A glutamate on a helix of Porphyromonas 7,8-dihydroneopterin aldolase marks this binding site, its negative charge set among arginines and a stretch of nonpolar surface. A ranked series of nanobody variants is compared here, each against the baseline, the best design so far. All structures and outcomes come from computation, and none is measured in an experiment.

Target: MKITQTRIDLTNLLFRAGHGVEEREKVAGNTYSVSLSVWPTEHSAMMSDNVGETISYADLYDLVRRVMTEERPSDLLEHVAYRILQELEAAPHSINRASVSITKVQPPIKGFRGDGATFSAEASF

Starting nanobody: DVQLVESGGGLVQPGGSLRLSCAASGFTFSFALDGWFRQAPGKEREFIGTIRIATGIKWYAVSEKGRFTISRDNSKNTLYLQMNSLRPEDTAVYYCARAEGGSQKENPDYWGQGTLVTVSS

A model of the two together, with the target as the first chain:
Amino acid sequence: MKITQTRIDLTNLLFRAGHGVEEREKVAGNTYSVSLSVWPTEHSAMMSDNVGETISYADLYDLVRRVMTEERPSDLLEHVAYRILQELEAAPHSINRASVSITKVQPPIKGFRGDGATFSAEASF
Amino acid sequence: DVQLVESGGGLVQPGGSLRLSCAASGFTFSFALDGWFRQAPGKEREFIGTIRIATGIKWYAVSEKGRFTISRDNSKNTLYLQMNSLRPEDTAVYYCARAEGGSQKENPDYWGQGTLVTVSS
């Protein structure tokens, strides 16, 4: 058996935050759904069962939470996505690539009916 | 020019604690990463952890077992490493470093001169 790649997914993480260009968006806030995928370069935790050989789900969640809710609000979802990827680049784990999707659940569009507006980005490291 | 100066090293008994400081001077790029490394005699330099100056977001080395805590006092431009439950194998020269882009692990831009920590009975 040859493991060719693995992925860690955090799916549809929910946050309240004030991202957006308009002042009313920053004050009132919005609900954001964030999905993060991370592809580790190494897969040794599958064989060793050693927690030190994987990337902690809790650390990934905390990274996303801090960018979404503790940093100064961004004007663009593009910048929020970049910030998340930038912090993953700083990680000590060997990461091949990561993918992030950020959905503004109630975009400020008259008559909007849908699941939200999404920006997605992928980076290799 | 950025300068980094470590202090707080010394002799400590096994099981003890020590706090290292790294005083920075010069211009501070707010999105820089400040971090700690160590090098034991005859060993390669080992990454310990990093903190993003602007945000306080931290990463620790994969091998780190929770005995060490990185923090920063931005008002004093000073990086700290709190080391608890010290063991003889923690004996090393400890360095602070700053990376202004990318990752601390690969390419720090600035290094301190190091401070020696000896853990011995």

At the start, the binder's CDR2 loop makes most of the contacts. Its Arg52 forms a salt bridge with that glutamate, target Glu87, its Ile57 rests against target Arg66 and Glu87, and its Trp59 covers target Leu63, Ala90, Ala91 and Pro92. Substitutions always refer to the binder.

Q: What does R52Y do in CDR2?

A: It gives a large predicted loss. Binder Arg52 lies against target Gln86 and pairs with Glu87, despite the like charge of Arg83 nearby. Tyrosine cannot form that salt bridge, which may be why the variant has no reliable pose.

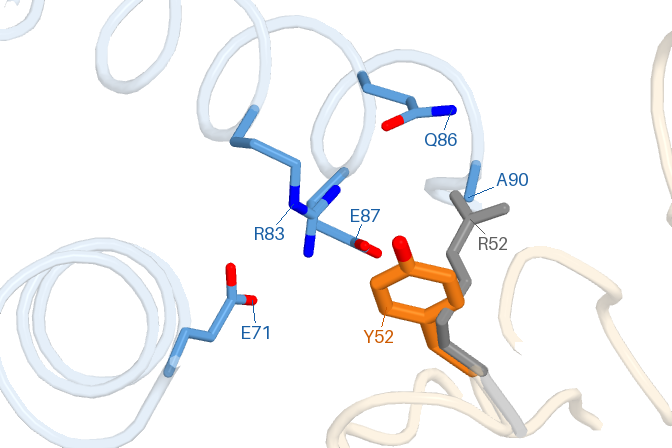
R52Y on the baseline pose near target Gln86 and Glu87, with the old side chain gray, the new one orange and target residues blue. Throughout, dashed lines are the polar contacts of just the one model drawn; the description keeps to bonds found in a majority of the models.

Q: How does I57Y/G102H, spanning CDR2 and CDR3, fare?

A: It is predicted to bind far worse. In the baseline, binder Ile57 meets target Arg66 and Glu87, while binder Gly102 grazes target Glu89. Both replacements are larger and more polar, but without a dependable pose neither can be singled out.

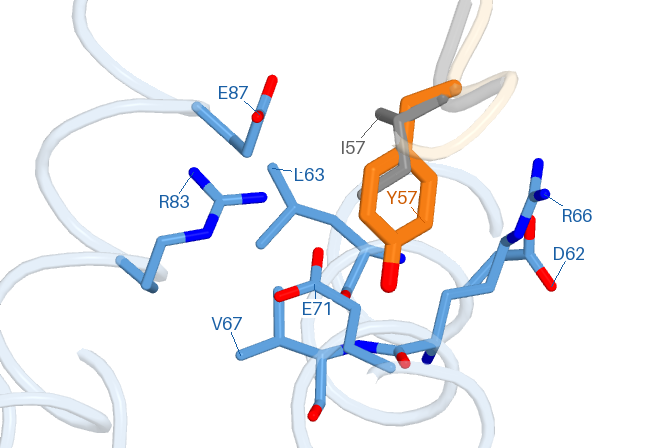
I57Y on the baseline pose near target Arg66 and Glu87.

Q: What about L33Y in CDR1?

A: The predicted loss is large. Binder Leu33 sits against target Ala90, and the variant cannot be placed with confidence. A bulky ring may not fit there.

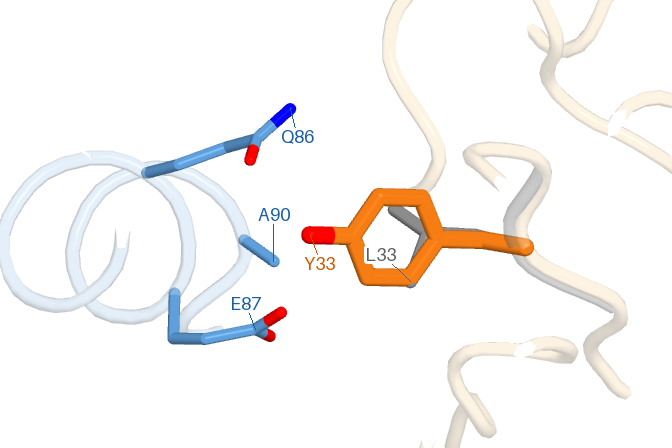
L33Y on the baseline pose near target Gln86, Glu87 and Ala90.

Q: What follows from R52V?

A: Predicted binding falls sharply, and the pose becomes uncertain. Valine is short and uncharged, so it presumably leaves target Glu87 without its partner.

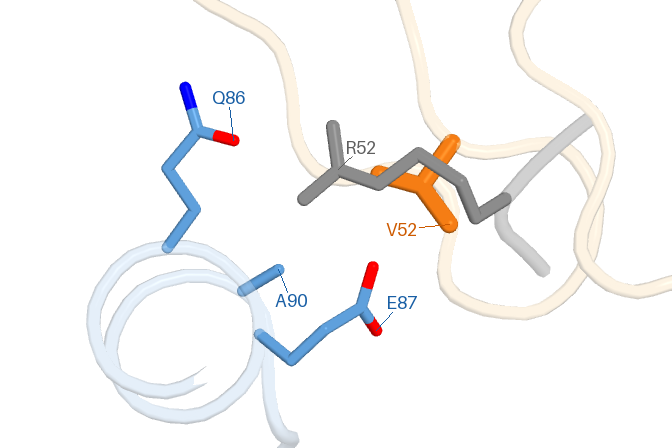
R52V with target Gln86, Glu87 and Ala90.

Q: How do two tyrosines, R52Y/I57Y, behave together?

A: They bring a large predicted loss. Both replace side chains that touch target Glu87, and no trustworthy pose emerges. Since R52Y alone does similar damage, this says little about binder Tyr57.

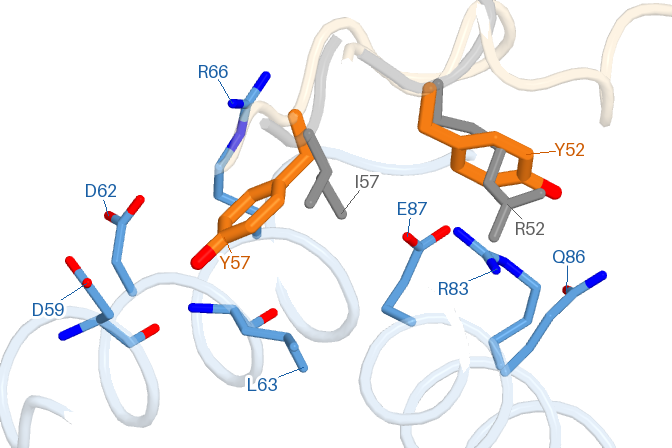
R52Y/I57Y on the baseline pose near target Arg66, Gln86 and Glu87.

Q: What happens with I57F?

A: It gives a predicted gain and becomes the baseline. Binder Phe57 keeps the contacts with target Arg66 and Glu87 and also reaches Leu63 and Val67. The ring probably fills this nonpolar patch better, outweighing two lost contacts: binder Phe47 against target Pro92, and the backbone hydrogen bond from binder Gly56 to target Arg66.

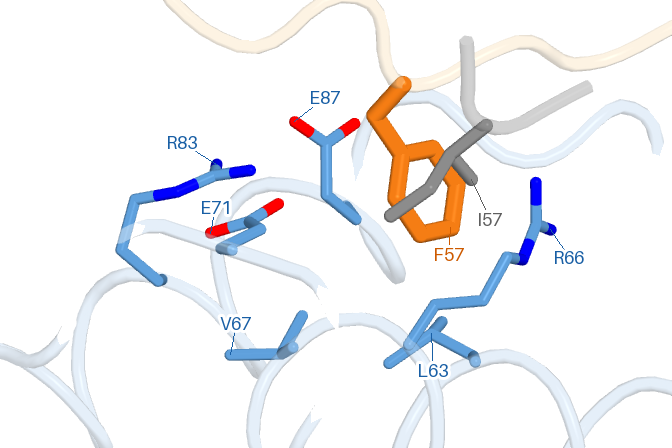
I57F with target Leu63, Arg66, Val67 and Glu87.

Q: With binder Phe57 in place, what does R52N do?

A: The variant is predicted to bind far worse and has no settled pose. Baseline Arg52 now hydrogen-bonds to the backbone of target Gln86 as well as pairing with Glu87. Asparagine is polar, but apparently polarity cannot replace reach and charge.

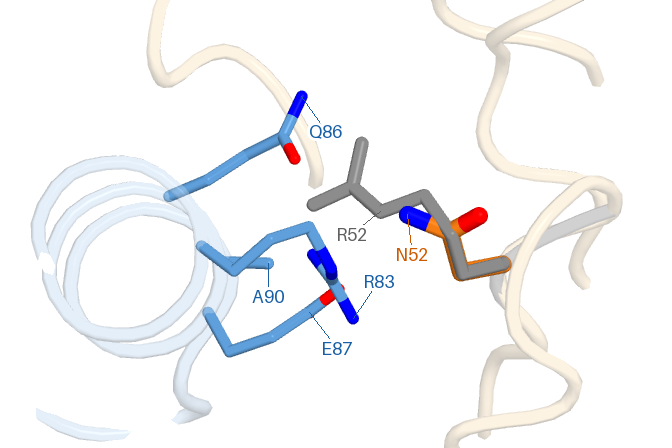
R52N on the baseline pose near target Arg83, Gln86 and Glu87.

Q: How does F57E compare?

A: A large predicted loss results, with no reliable placement. Glutamate could in principle pair with target Arg66, but it removes the ring from Leu63 and Val67 and would probably repel Glu87.

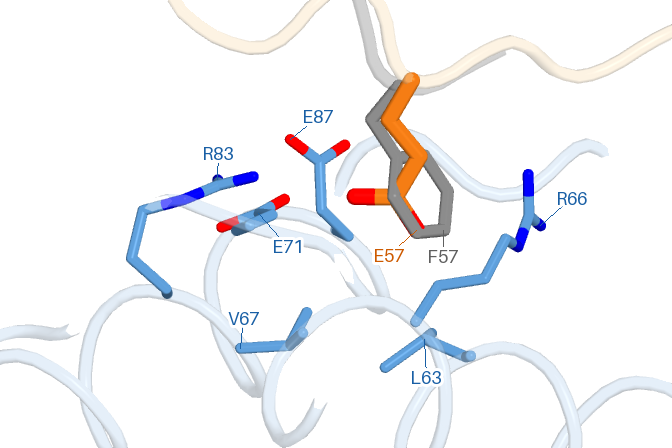
F57E on the baseline pose near target Leu63, Arg66, Val67 and Glu87.

Q: What comes of G102Y/S103Y in CDR3?

A: Predicted binding is much worse. Binder Gly102 and Ser103 only brush target Glu89 and Ala90. Two rings might crowd that surface or reshape the loop, though the pose is too uncertain to tell.

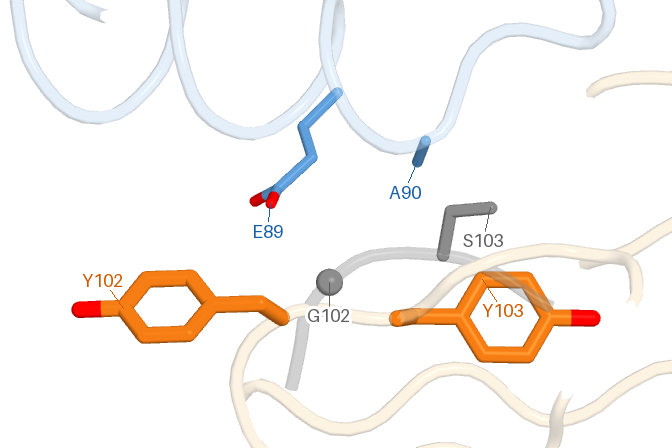
G102Y/S103Y on the baseline pose near target Glu89 and Ala90.

Q: And R52L?

A: This is a large predicted loss, leaving no dependable pose. Leucine mimics arginine's hydrocarbon stem but lacks its charged tip, which suggests that packing against target Gln86 is insufficient without the bridge to Glu87.

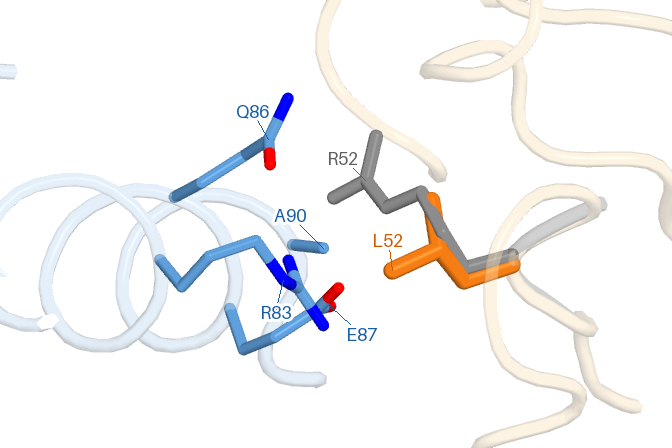
R52L on the baseline pose near target Gln86 and Glu87.

Q: What does the CDR3 charge reversal E106R do?

A: It is predicted to bind better and joins I57F in the baseline. Binder Glu106 has no lasting target contact, whereas Arg106 hydrogen-bonds to the backbone of target Glu89, Ala91 and His93. Carbonyls exposed where a helix ends plausibly suit a positive donor. Binder Phe47 also regains target Pro92, while binder Leu33 leaves target Ala90.

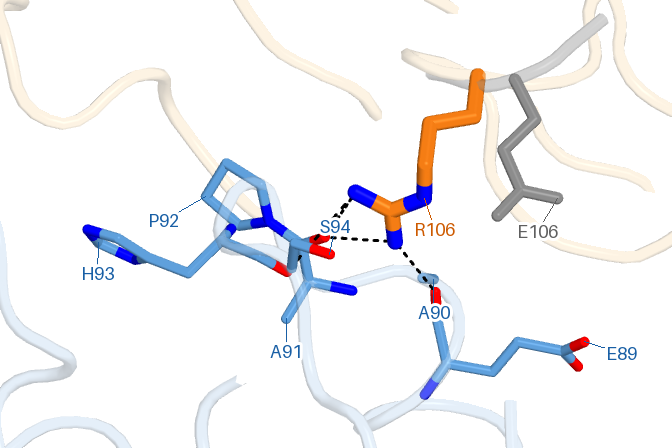
E106R with target Glu89, Ala91 and His93.

Q: Where does F31N/S103N lead?

A: It yields a predicted gain, and both substitutions are carried forward. Where binder Ser103 makes only glancing contact, Asn103 hydrogen-bonds to the backbone of target Glu89 and Ala91 and rests on Ala90. Binder Gly102 gains a backbone-to-backbone bond with target Ala90, and binder Arg52 again packs against target Glu87. In CDR1, Asn31 trades phenylalanine's contact with target Arg83 for a light touch on Tyr82 and Gln86. The new bonds offer a plausible explanation, but neither substitution is tested alone.

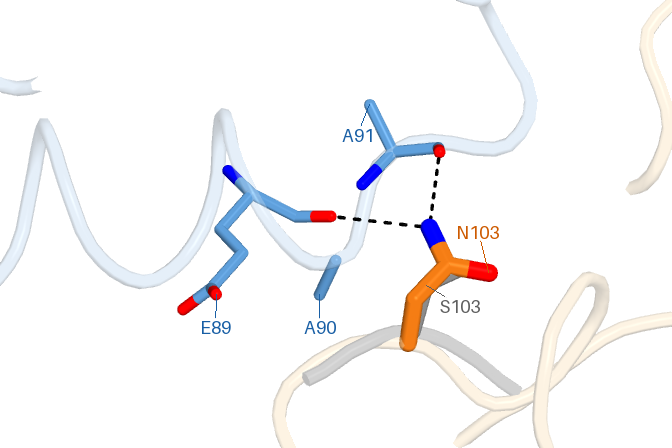
S103N with target Glu89, Ala90 and Ala91.

Q: What is the effect of K58T/N103D?

A: The predicted loss is large. Binder Asp103 lacks asparagine's donor group, loses its bonds to the target backbone and puts a negative charge near target Glu89. Binder Thr58 only skims target Arg66, to which the Lys58 backbone is bonded in the baseline. Contacts with target Val67 and His93 also go, as does binder Gly102's bond, so either substitution may contribute.

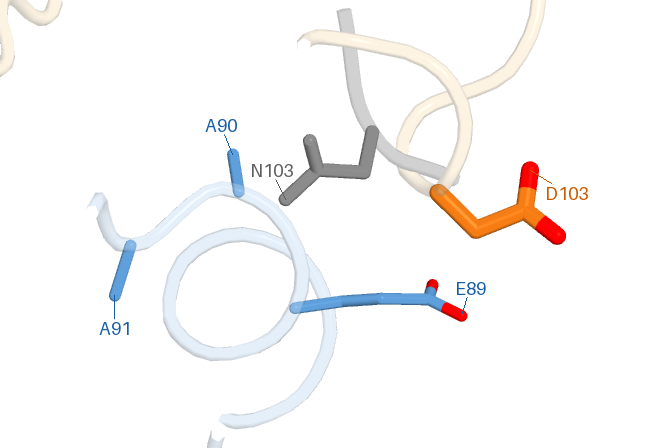
N103D with target Glu89, Ala90 and Ala91.

Q: How about K58T/Q104P?

A: It is predicted to bind worse. Binder Thr58 keeps the backbone bond to target Arg66 this time, and binder Pro104 meets target Ala90, where Gln104 has no consistent contact. However, binder Val62 leaves target His93, and binder Gly102 loses its bond to target Ala90. Proline may distort CDR3, though a cost from threonine cannot be excluded.

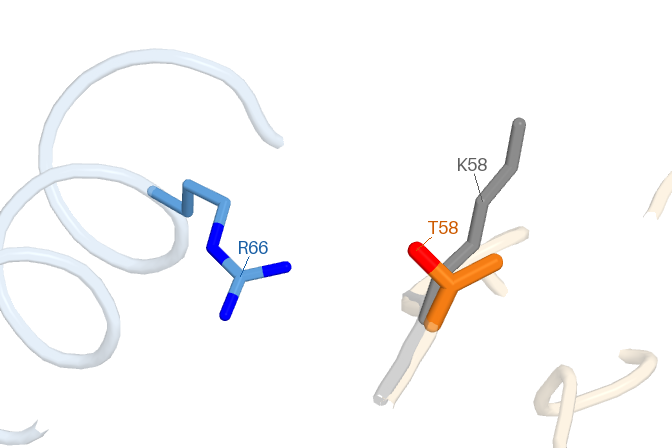
K58T with target Arg66.

Q: What does N31I/R52E produce?

A: Predicted binding drops steeply, with no credible pose. Binder Glu52 would replace attraction to target Glu87 with repulsion, which nearby Arg83 apparently does not offset. Binder Asn31 has little contact to lose, but isoleucine's share is unknown.

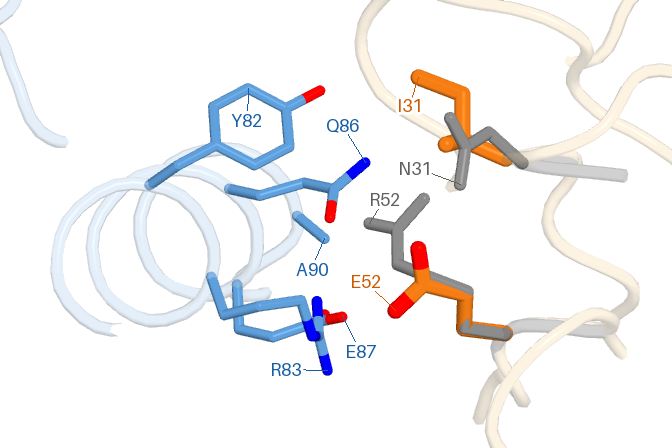
N31I/R52E on the baseline pose near target Tyr82, Arg83, Gln86 and Glu87.

Q: How does R52V/T55L fare?

A: It is predicted to bind far worse and cannot be placed reliably. These nonpolar side chains can supply neither the salt bridge to target Glu87 nor the hydrogen bond that binder Thr55 now makes to target Arg83. R52V is costly alone, so leucine's effect remains unclear.

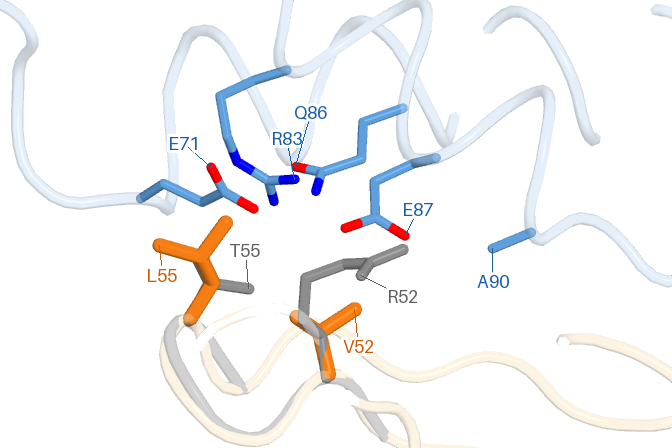
R52V/T55L on the baseline pose near target Arg83 and Glu87.

Q: What happens with F57Y/G102Y?

A: The pair causes a large predicted loss, and the pose is unresolved. Binder Tyr57 may push a hydroxyl against target Leu63 and Val67, while binder Tyr102 may disturb the backbone bond to target Ala90. The two effects cannot be separated.

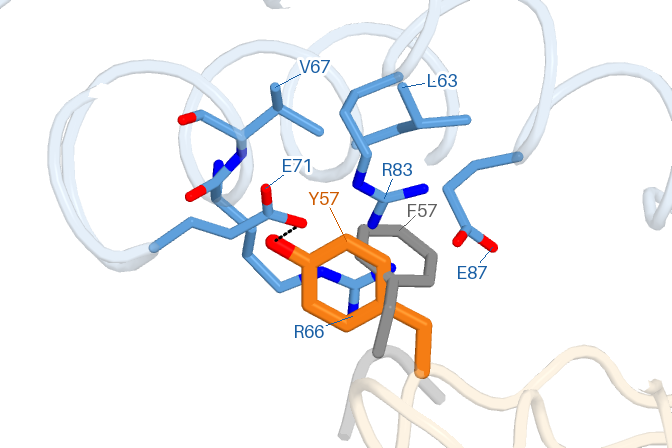
F57Y on the baseline pose near target Leu63, Arg66, Val67 and Glu87.

The best design overall is F31N/I57F/S103N/E106R, which has a confidently modelled interface and is predicted to bind far better than the start.

Final nanobody: DVQLVESGGGLVQPGGSLRLSCAASGFTFSNALDGWFRQAPGKEREFIGTIRIATGFKWYAVSEKGRFTISRDNSKNTLYLQMNSLRPEDTAVYYCARAEGGNQKRNPDYWGQGTLVTVSS

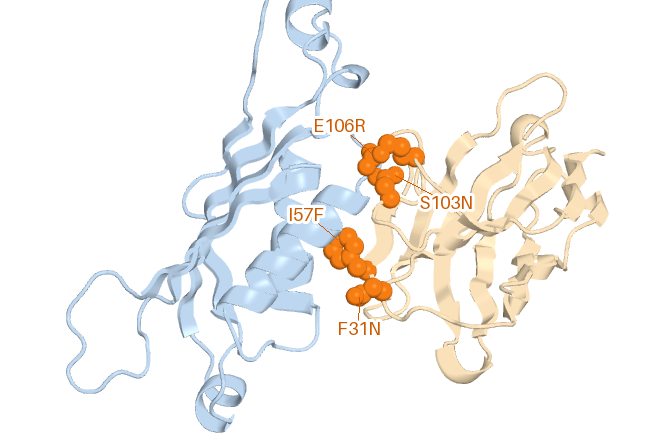
The final complex, with the target pale blue, the binder pale orange and side chains that differ from the start as orange spheres.

The predictions favor a binder anchored by CDR2, with arginine at position 52 to pair with target Glu87 and phenylalanine at 57 to cover target Leu63, Arg66 and Val67. Binder Trp59, never varied, spans target Leu63 and Ala90 through His93, flanked by framework Phe47 and Val62. Binder Thr55 and the Lys58 backbone hydrogen-bond to target Arg83 and Arg66, respectively.

In CDR3, they favor donors to the target backbone from Glu89 to Pro92, supplied by binder Gly102, Asn103 and Lys105. Arginine is also preferred to glutamate at binder position 106, although its bonds are not among the final model's contacts.

They disfavor replacing binder Arg52, placing tyrosine at 33 or putting glutamate at 57. On the weaker evidence of paired substitutions, they also count against tyrosine at 57, bulky residues at 102, aspartate or tyrosine at 103, and threonine at 58 combined with proline at 104.